User: The target is a PH domain-containing protein from Planctomycetia, with this sequence: MQQTLSSRDDFEYWLSNMDDVLESFLAGQPEEIRRRLDFSGPSLDVVESIILRIYPDTDSMLEASQSQSVNALSCYVGETFRKTLGGKWDIRLDDPKFAFAGLPILVGGLNQAAPRCPLTLTTATADRRTGNYLRTILENAARK
The starting design is a 63-residue minibinder: MKIEDILSDEEIAELFLEWLKKNGLKENADILEEEMEGPISYKQMHKIFGELFVKFVEEEESQ

Predicted complex (target, then binder):
Amino acid sequence: MQQTLSSRDDFEYWLSNMDDVLESFLAGQPEEIRRRLDFSGPSLDVVESIILRIYPDTDSMLEASQSQSVNALSCYVGETFRKTLGGKWDIRLDDPKFAFAGLPILVGGLNQAAPRCPLTLTTATADRRTGNYLRTILENAARK
Amino acid sequence: MKIEDILSDEEIAELFLEWLKKNGLKENADILEEEMEGPISYKQMHKIFGELFVKFVEEEESQ
Repeated sequence: MQQTLSSRDDFEYWLSNMDDVLESFLAGQPEEIRRRLDFSGPSLDVVESIILRIYPDTDSMLEASQSQSVNALSCYVGETFRKTLGGKWDIRLDDPKFAFAGLPILVGGLNQAAPRCPLTLTTATADRRTGNYLRTILENAARK
Repeated sequence: MKIEDILSDEEIAELFLEWLKKNGLKENADILEEEMEGPISYKQMHKIFGELFVKFVEEEESQ
């Protein structure tokens, strides 16, 4: 269950593979689901329903066998936030007290008071289990 | 005493937010505030903040 990256080189490699990860993720979905996964705010309800169907809790997402699936879900969530709110992917490696140290984050987006971590947004979905958590966070940020 | 048996998740989150501010961890406090837009559980605070949350809990329980 290795989820943190150790270097900027590892982050750049992770980032360079994102399009392939997303293409694979979308291709693996039934056609009716794939058509709805258009990186829009409403599509976050679709990806949230996928998460809630597969994972009963955050612990189940963090199992080592799930790292590839969770990464793909996180990339989708993060790209939806980035396309809607702007900003860029980055990583912070040098501050062990930073909550998201070693995790890919989004910075510089609209109304963004602090870095966002798509992995933690994704796992929070399984904890909160509302069915509209991700879309609500996105819409609140867009309206501010 | 275990604070999770005495306090609600919301009360713990508010104490943790103040603890982060008092310890000069403003960016982490901002992160927590954004997560608190919906209910955040004790378990989720632990998973997001890791050892920082553990240290906070230990300090609260060691009064």
What site does it face?

Expert: The site spans target loops carrying R92, K97 to F100 and A113 to R116, and target helices carrying D59, T120, A124, D127, R128 and Y133. Every structure and binding effect described here is a computational prediction, not a measurement.

User: Does the binder change S41H disrupt association with the target?

Expert: No, predicted association is about the same. Histidine keeps this loop position's hydrogen bond to target D127, although binder E35 loses one to target Y133. The change is not kept.

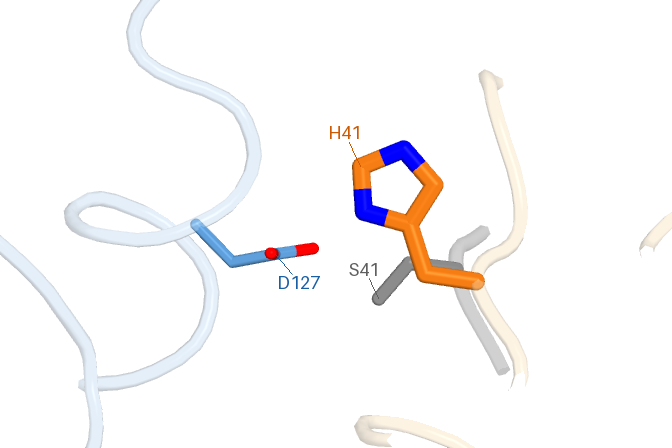
S41H beside target D127, with the old side chain gray, the new one orange and target residues blue. Dashes in these pictures mark polar contacts in a single prediction; the text counts only contacts that most of the models share.

User: Is E27L/S41R likely to hurt the interaction?

Expert: Yes, it is predicted to hurt badly. In helix 2, binder E27 forms a salt bridge with target R92 and rests against F98 and P115. Leucine cannot form that bridge, but there is no reliable pose and neither change is isolated.

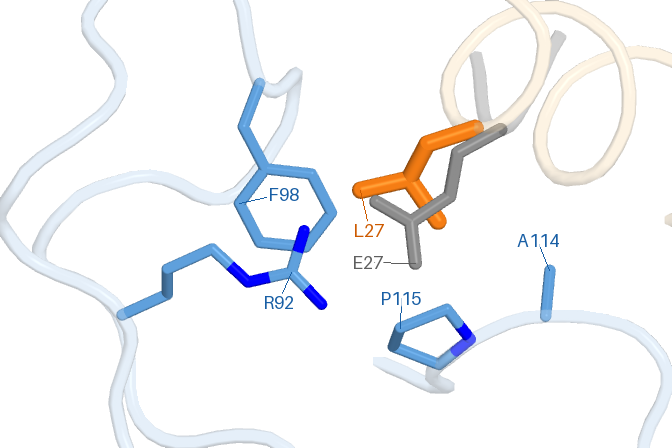
E27L overlaid on the earlier pose, near target R92, F98 and P115.

User: Does N28D favour or disfavour binding?

Expert: It strongly disfavours predicted binding, leaving the pose uncertain. Binder N28, in helix 2, hydrogen-bonds to the target backbone at K97 and A99. Aspartate has a similar shape but lacks the amide hydrogen donor, which probably matters here.

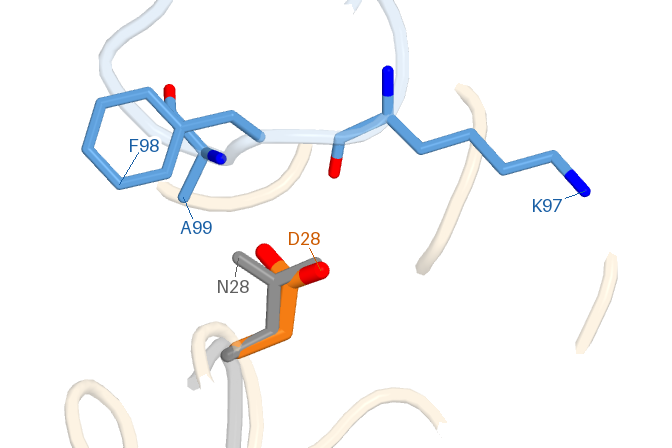
N28D overlaid on the earlier pose, near target K97, F98 and A99.

User: Does D30N weaken or strengthen the grip?

Expert: It greatly weakens the modelled grip, and no dependable pose emerges. Binder D30, in helix 2, only grazes target A113 and A114, so its contacts do not explain the loss.

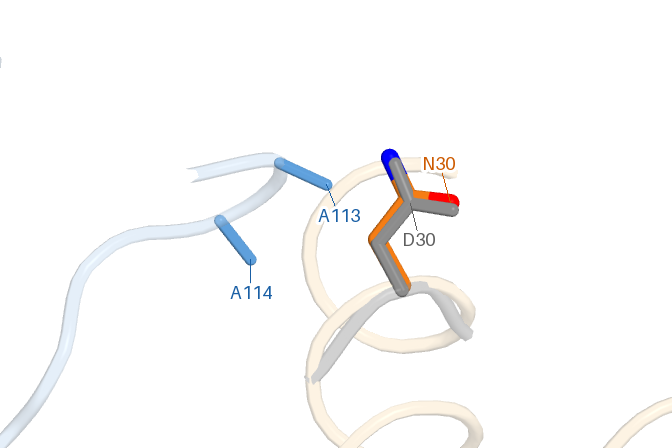
D30N beside target A113 and A114.

User: Does E27I/S41H disrupt association?

Expert: Yes, predicted association is severely disrupted, with no trustworthy pose. Since S41H alone is about neutral, E27I is the likely cause, plausibly because isoleucine cannot pair with the charge of target R92.

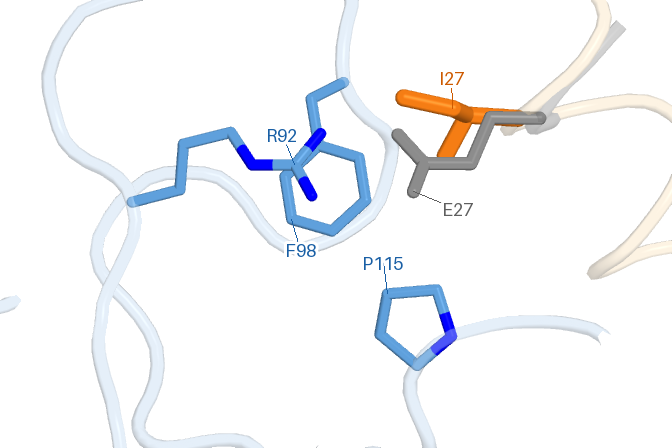
E27I overlaid on the earlier pose, near target R92, F98 and P115.

User: Is I48Y likely to hurt the interaction?

Expert: Yes, a large loss is expected. Binder I48, in helix 3, sits against target T120. The larger tyrosine may not fit there, though its placement is uncertain.

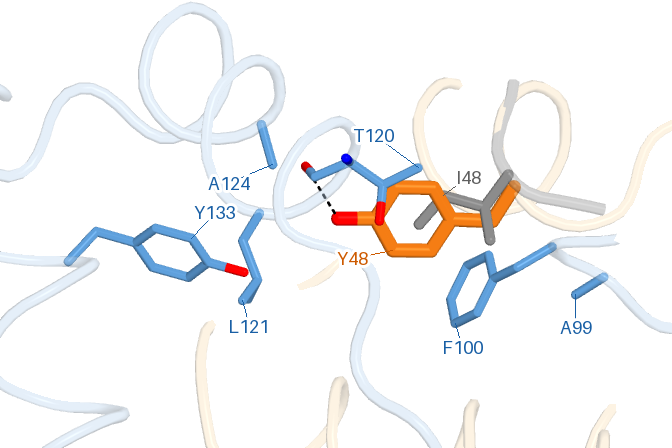
I48Y among target A99, F100, T120 and A124.

User: Does E37R favour or disfavour binding?

Expert: It disfavours computed binding, and the pose becomes unreliable. Binder E37, in helix 2, hydrogen-bonds to target N140 and forms a salt bridge with target K144. Reversing the charge probably replaces attraction with repulsion.

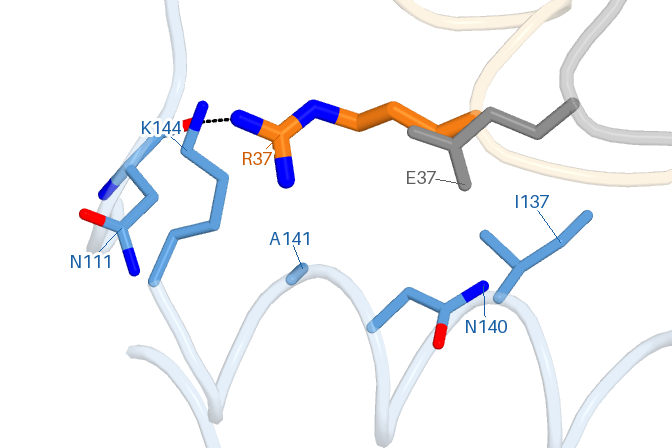
E37R near target I137, N140 and K144.

User: Does D30F weaken or strengthen the grip?

Expert: It sharply weakens the predicted grip, with no credible pose. Both phenylalanine and asparagine remove the negative charge at binder position 30, so that charge may matter despite the scant contact.

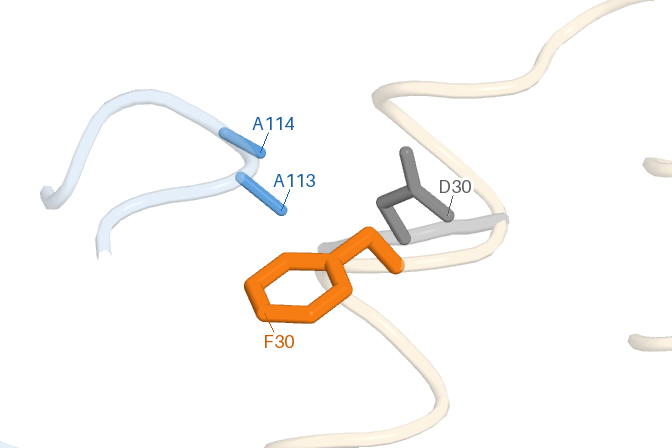
D30F beside target A113 and A114.

User: Does I40K disrupt association?

Expert: Yes, modelled association suffers greatly, and the pose is unresolved. Binder loop residue I40 only brushes target R128, which explains little. Lysine might repel that arginine or unsettle the binder's own loop.

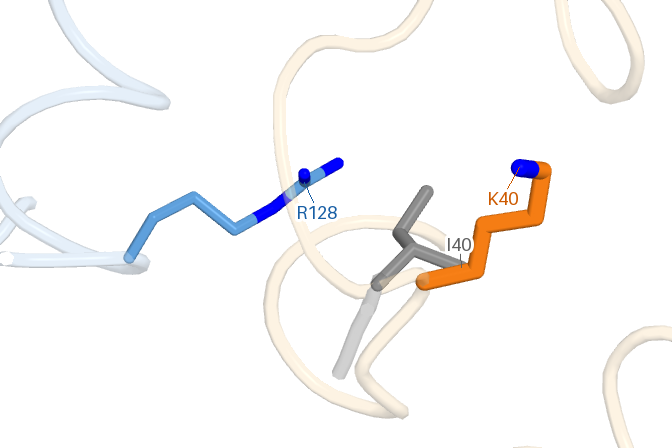
I40K overlaid on the earlier pose, near target R128.

User: Is Q44T likely to hurt the interaction?

Expert: Yes, it is predicted to hurt severely. Binder Q44, in helix 3, lies against target A124 and D127. The shorter, branched threonine may reach them poorly or strain the helix, but no reliable pose shows this.

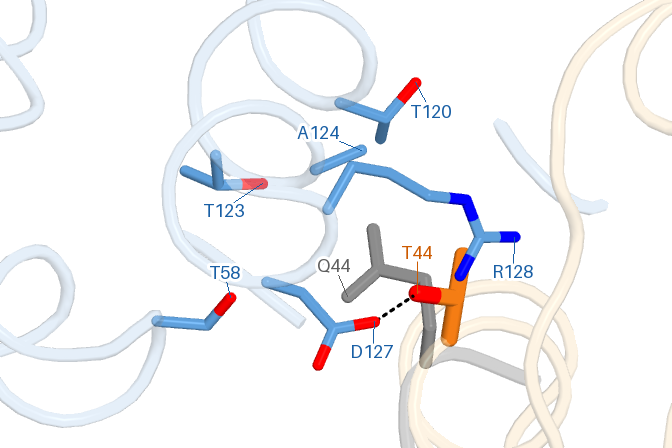
Q44T near target A124, D127 and R128.

User: Does L25M/D30E favour or disfavour binding?

Expert: It disfavours predicted binding. Binder loop residue L25 rests on target K97, which methionine hardly reaches. Glutamate keeps aspartate's charge and faint contact with target A113 and A114, while binder S41 loses its hydrogen bond to target D127. Either change could be responsible.

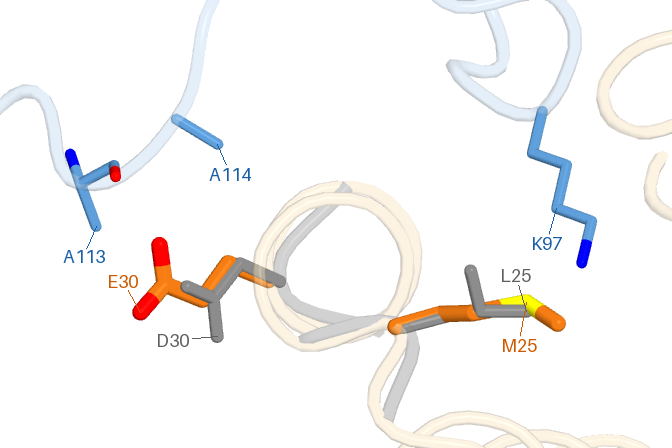
L25M/D30E near target K97, A113 and A114.

User: Does I31Y/S41R weaken or strengthen the grip?

Expert: It greatly weakens the computed grip, leaving no dependable pose. Binder I31, in helix 2, nestles against target F98 and F100. Tyrosine may crowd those rings, although S41R could also contribute.

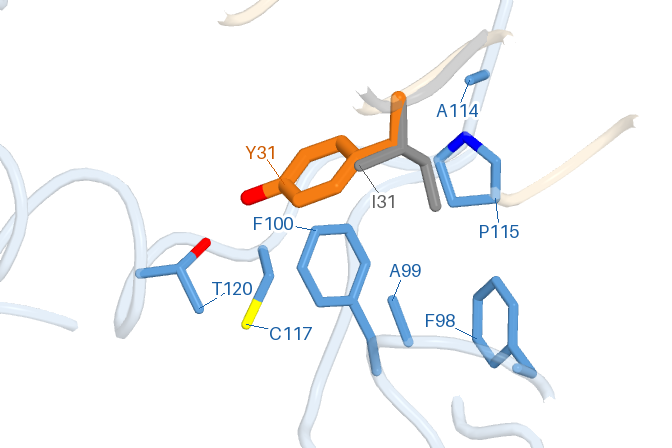
I31Y overlaid on the earlier pose, near target F98, F100 and P115.

User: Does G38Y disrupt association?

Expert: No, predicted association improves. In the binder loop, glycine offers a backbone hydrogen bond to target R128. Tyrosine instead lies against target R128, Y133, T136 and I137, and covering that surface probably helps. Binder Q44 gains packing and a hydrogen bond with target R128, while binder E35 and S41 lose their hydrogen bonds to target Y133 and D127. This replaces the start as the best design so far.

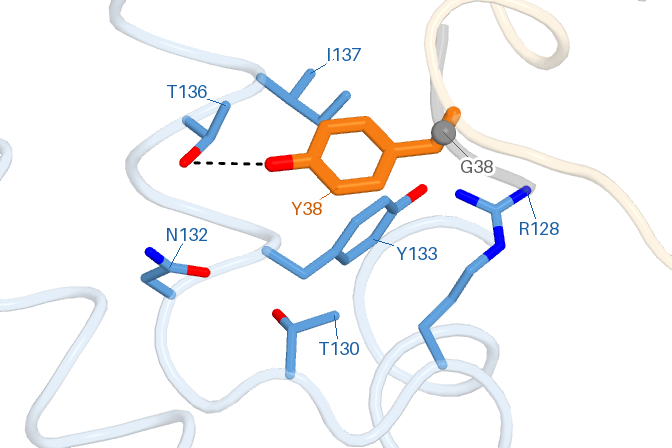
G38Y among target R128, Y133, T136 and I137.

User: With G38Y kept, is L25K/Q44F likely to hurt the interaction?

Expert: Yes, it is expected to hurt. Lysine makes little contact with the like-charged target K97. Phenylalanine meets target A124 but gives up glutamine's contacts with target R128. Binder Y38 trades packing against target Y133 for a hydrogen bond to N140. New contacts from binder E51 and L52 to target K97 apparently do not compensate, and neither change can be singled out.

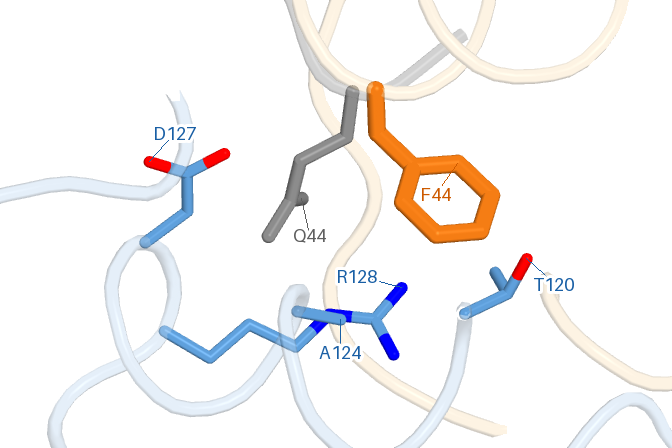
Q44F near target A124, D127 and R128.

User: Does L52N favour or disfavour binding?

Expert: It favours predicted binding. In helix 4 of the G38Y design, leucine only skims target K97, whereas asparagine hydrogen-bonds to its backbone, a plausible source of the gain. Binder S41 regains its bond to target D127, and binder Q44 shifts from target R128 to A124. G38Y/L52N is now the best design so far.

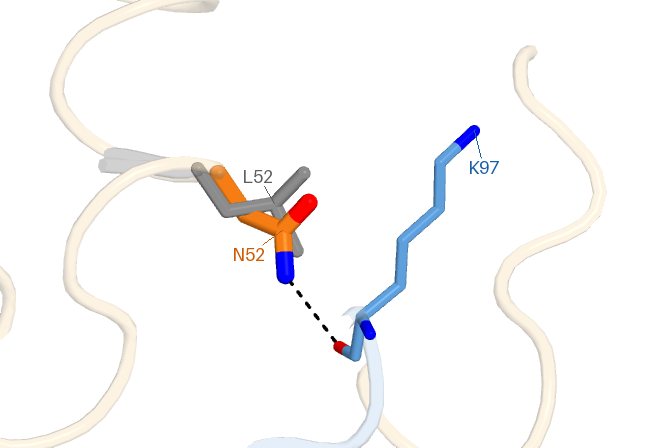
L52N beside target K97.

User: Does Y38Q/P39Q weaken or strengthen that design's grip?

Expert: It weakens the modelled grip. Binder Y38 here contacts target R128, T130 and Y133, while glutamine contacts Y133 and I137. Binder loop position 39 keeps its backbone hydrogen bond to target R128. Losing the aromatic surface, proline's rigidity or both may explain the decline.

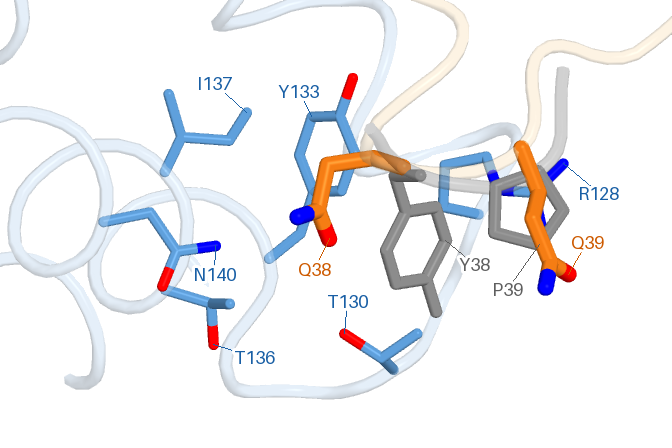
Y38Q/P39Q near target R128, T130, Y133 and I137.

User: Does N28F/K47R disrupt association?

Expert: Yes, computed association is heavily disrupted, and the pose is uncertain. Phenylalanine cannot make binder N28's hydrogen bonds to the target backbone, echoing N28D. However, arginine could also disturb helix 3, where binder K47 touches target T58 and pairs with D59.

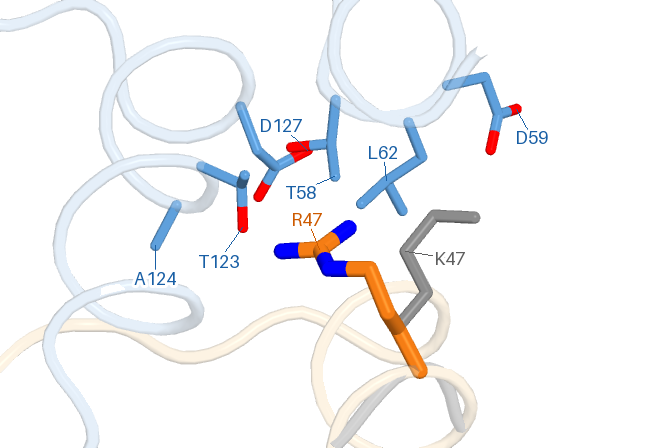
K47R overlaid on the earlier pose, near target T58, D59 and L62.

User: Is E35L/Q44M likely to hurt the interaction?

Expert: No, it is predicted to help, and both changes are kept. In helix 2, leucine gives up binder E35's salt bridge with target R128 and makes no lasting target contact. Methionine lies against target A124 and D127, as glutamine does. These contacts do not explain the gain. More hydrophobic packing or steadier helices might, but neither change is assessed alone.

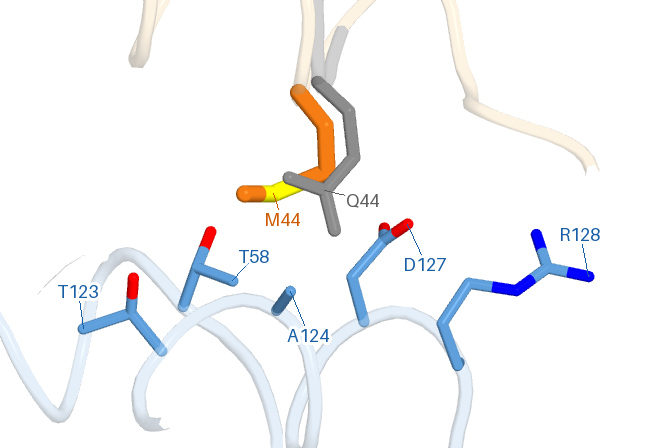
Q44M near target A124, D127 and R128.

User: Which design is best overall?

Expert: E35L/G38Y/Q44M/L52N, whose predicted binding is far better than the start's, with a confidently modelled interface. Its sequence is: MKIEDILSDEEIAELFLEWLKKNGLKENADILEELMEYPISYKMMHKIFGENFVKFVEEEESQ

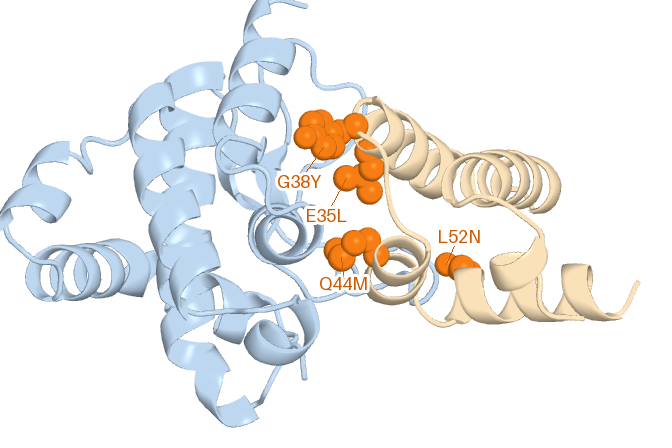
The final complex, with the target pale blue, the binder pale orange and side chains that differ from the start as orange spheres.

User: What does this target want from a binder?

Expert: Along the target loops, the predictions favour an acid at binder position 27 for target R92, and asparagines at binder positions 28 and 52 for the backbone around target K97. Hydrophobic binder residues L25, I31 and F49 cover target K97 to F100.

Toward the target helices, they favour tyrosine at binder position 38 against target R128 and Y133, isoleucine at 48 against target T120, and a long, flexible side chain at 44, ideally methionine accompanied by leucine at 35. Serine or histidine at binder position 41 can hydrogen-bond to target D127. Binder E34 and E37 pair with target R116 and K144, and binder K43 and K47 with target D59, though of these only E37 is varied alone.

In the binder, the predictions argue against removing the acids at 27 and 30, replacing the amide at 28, adding positive charge at 37 or 40, shortening 44 to threonine, or placing tyrosine at 48 and possibly 31.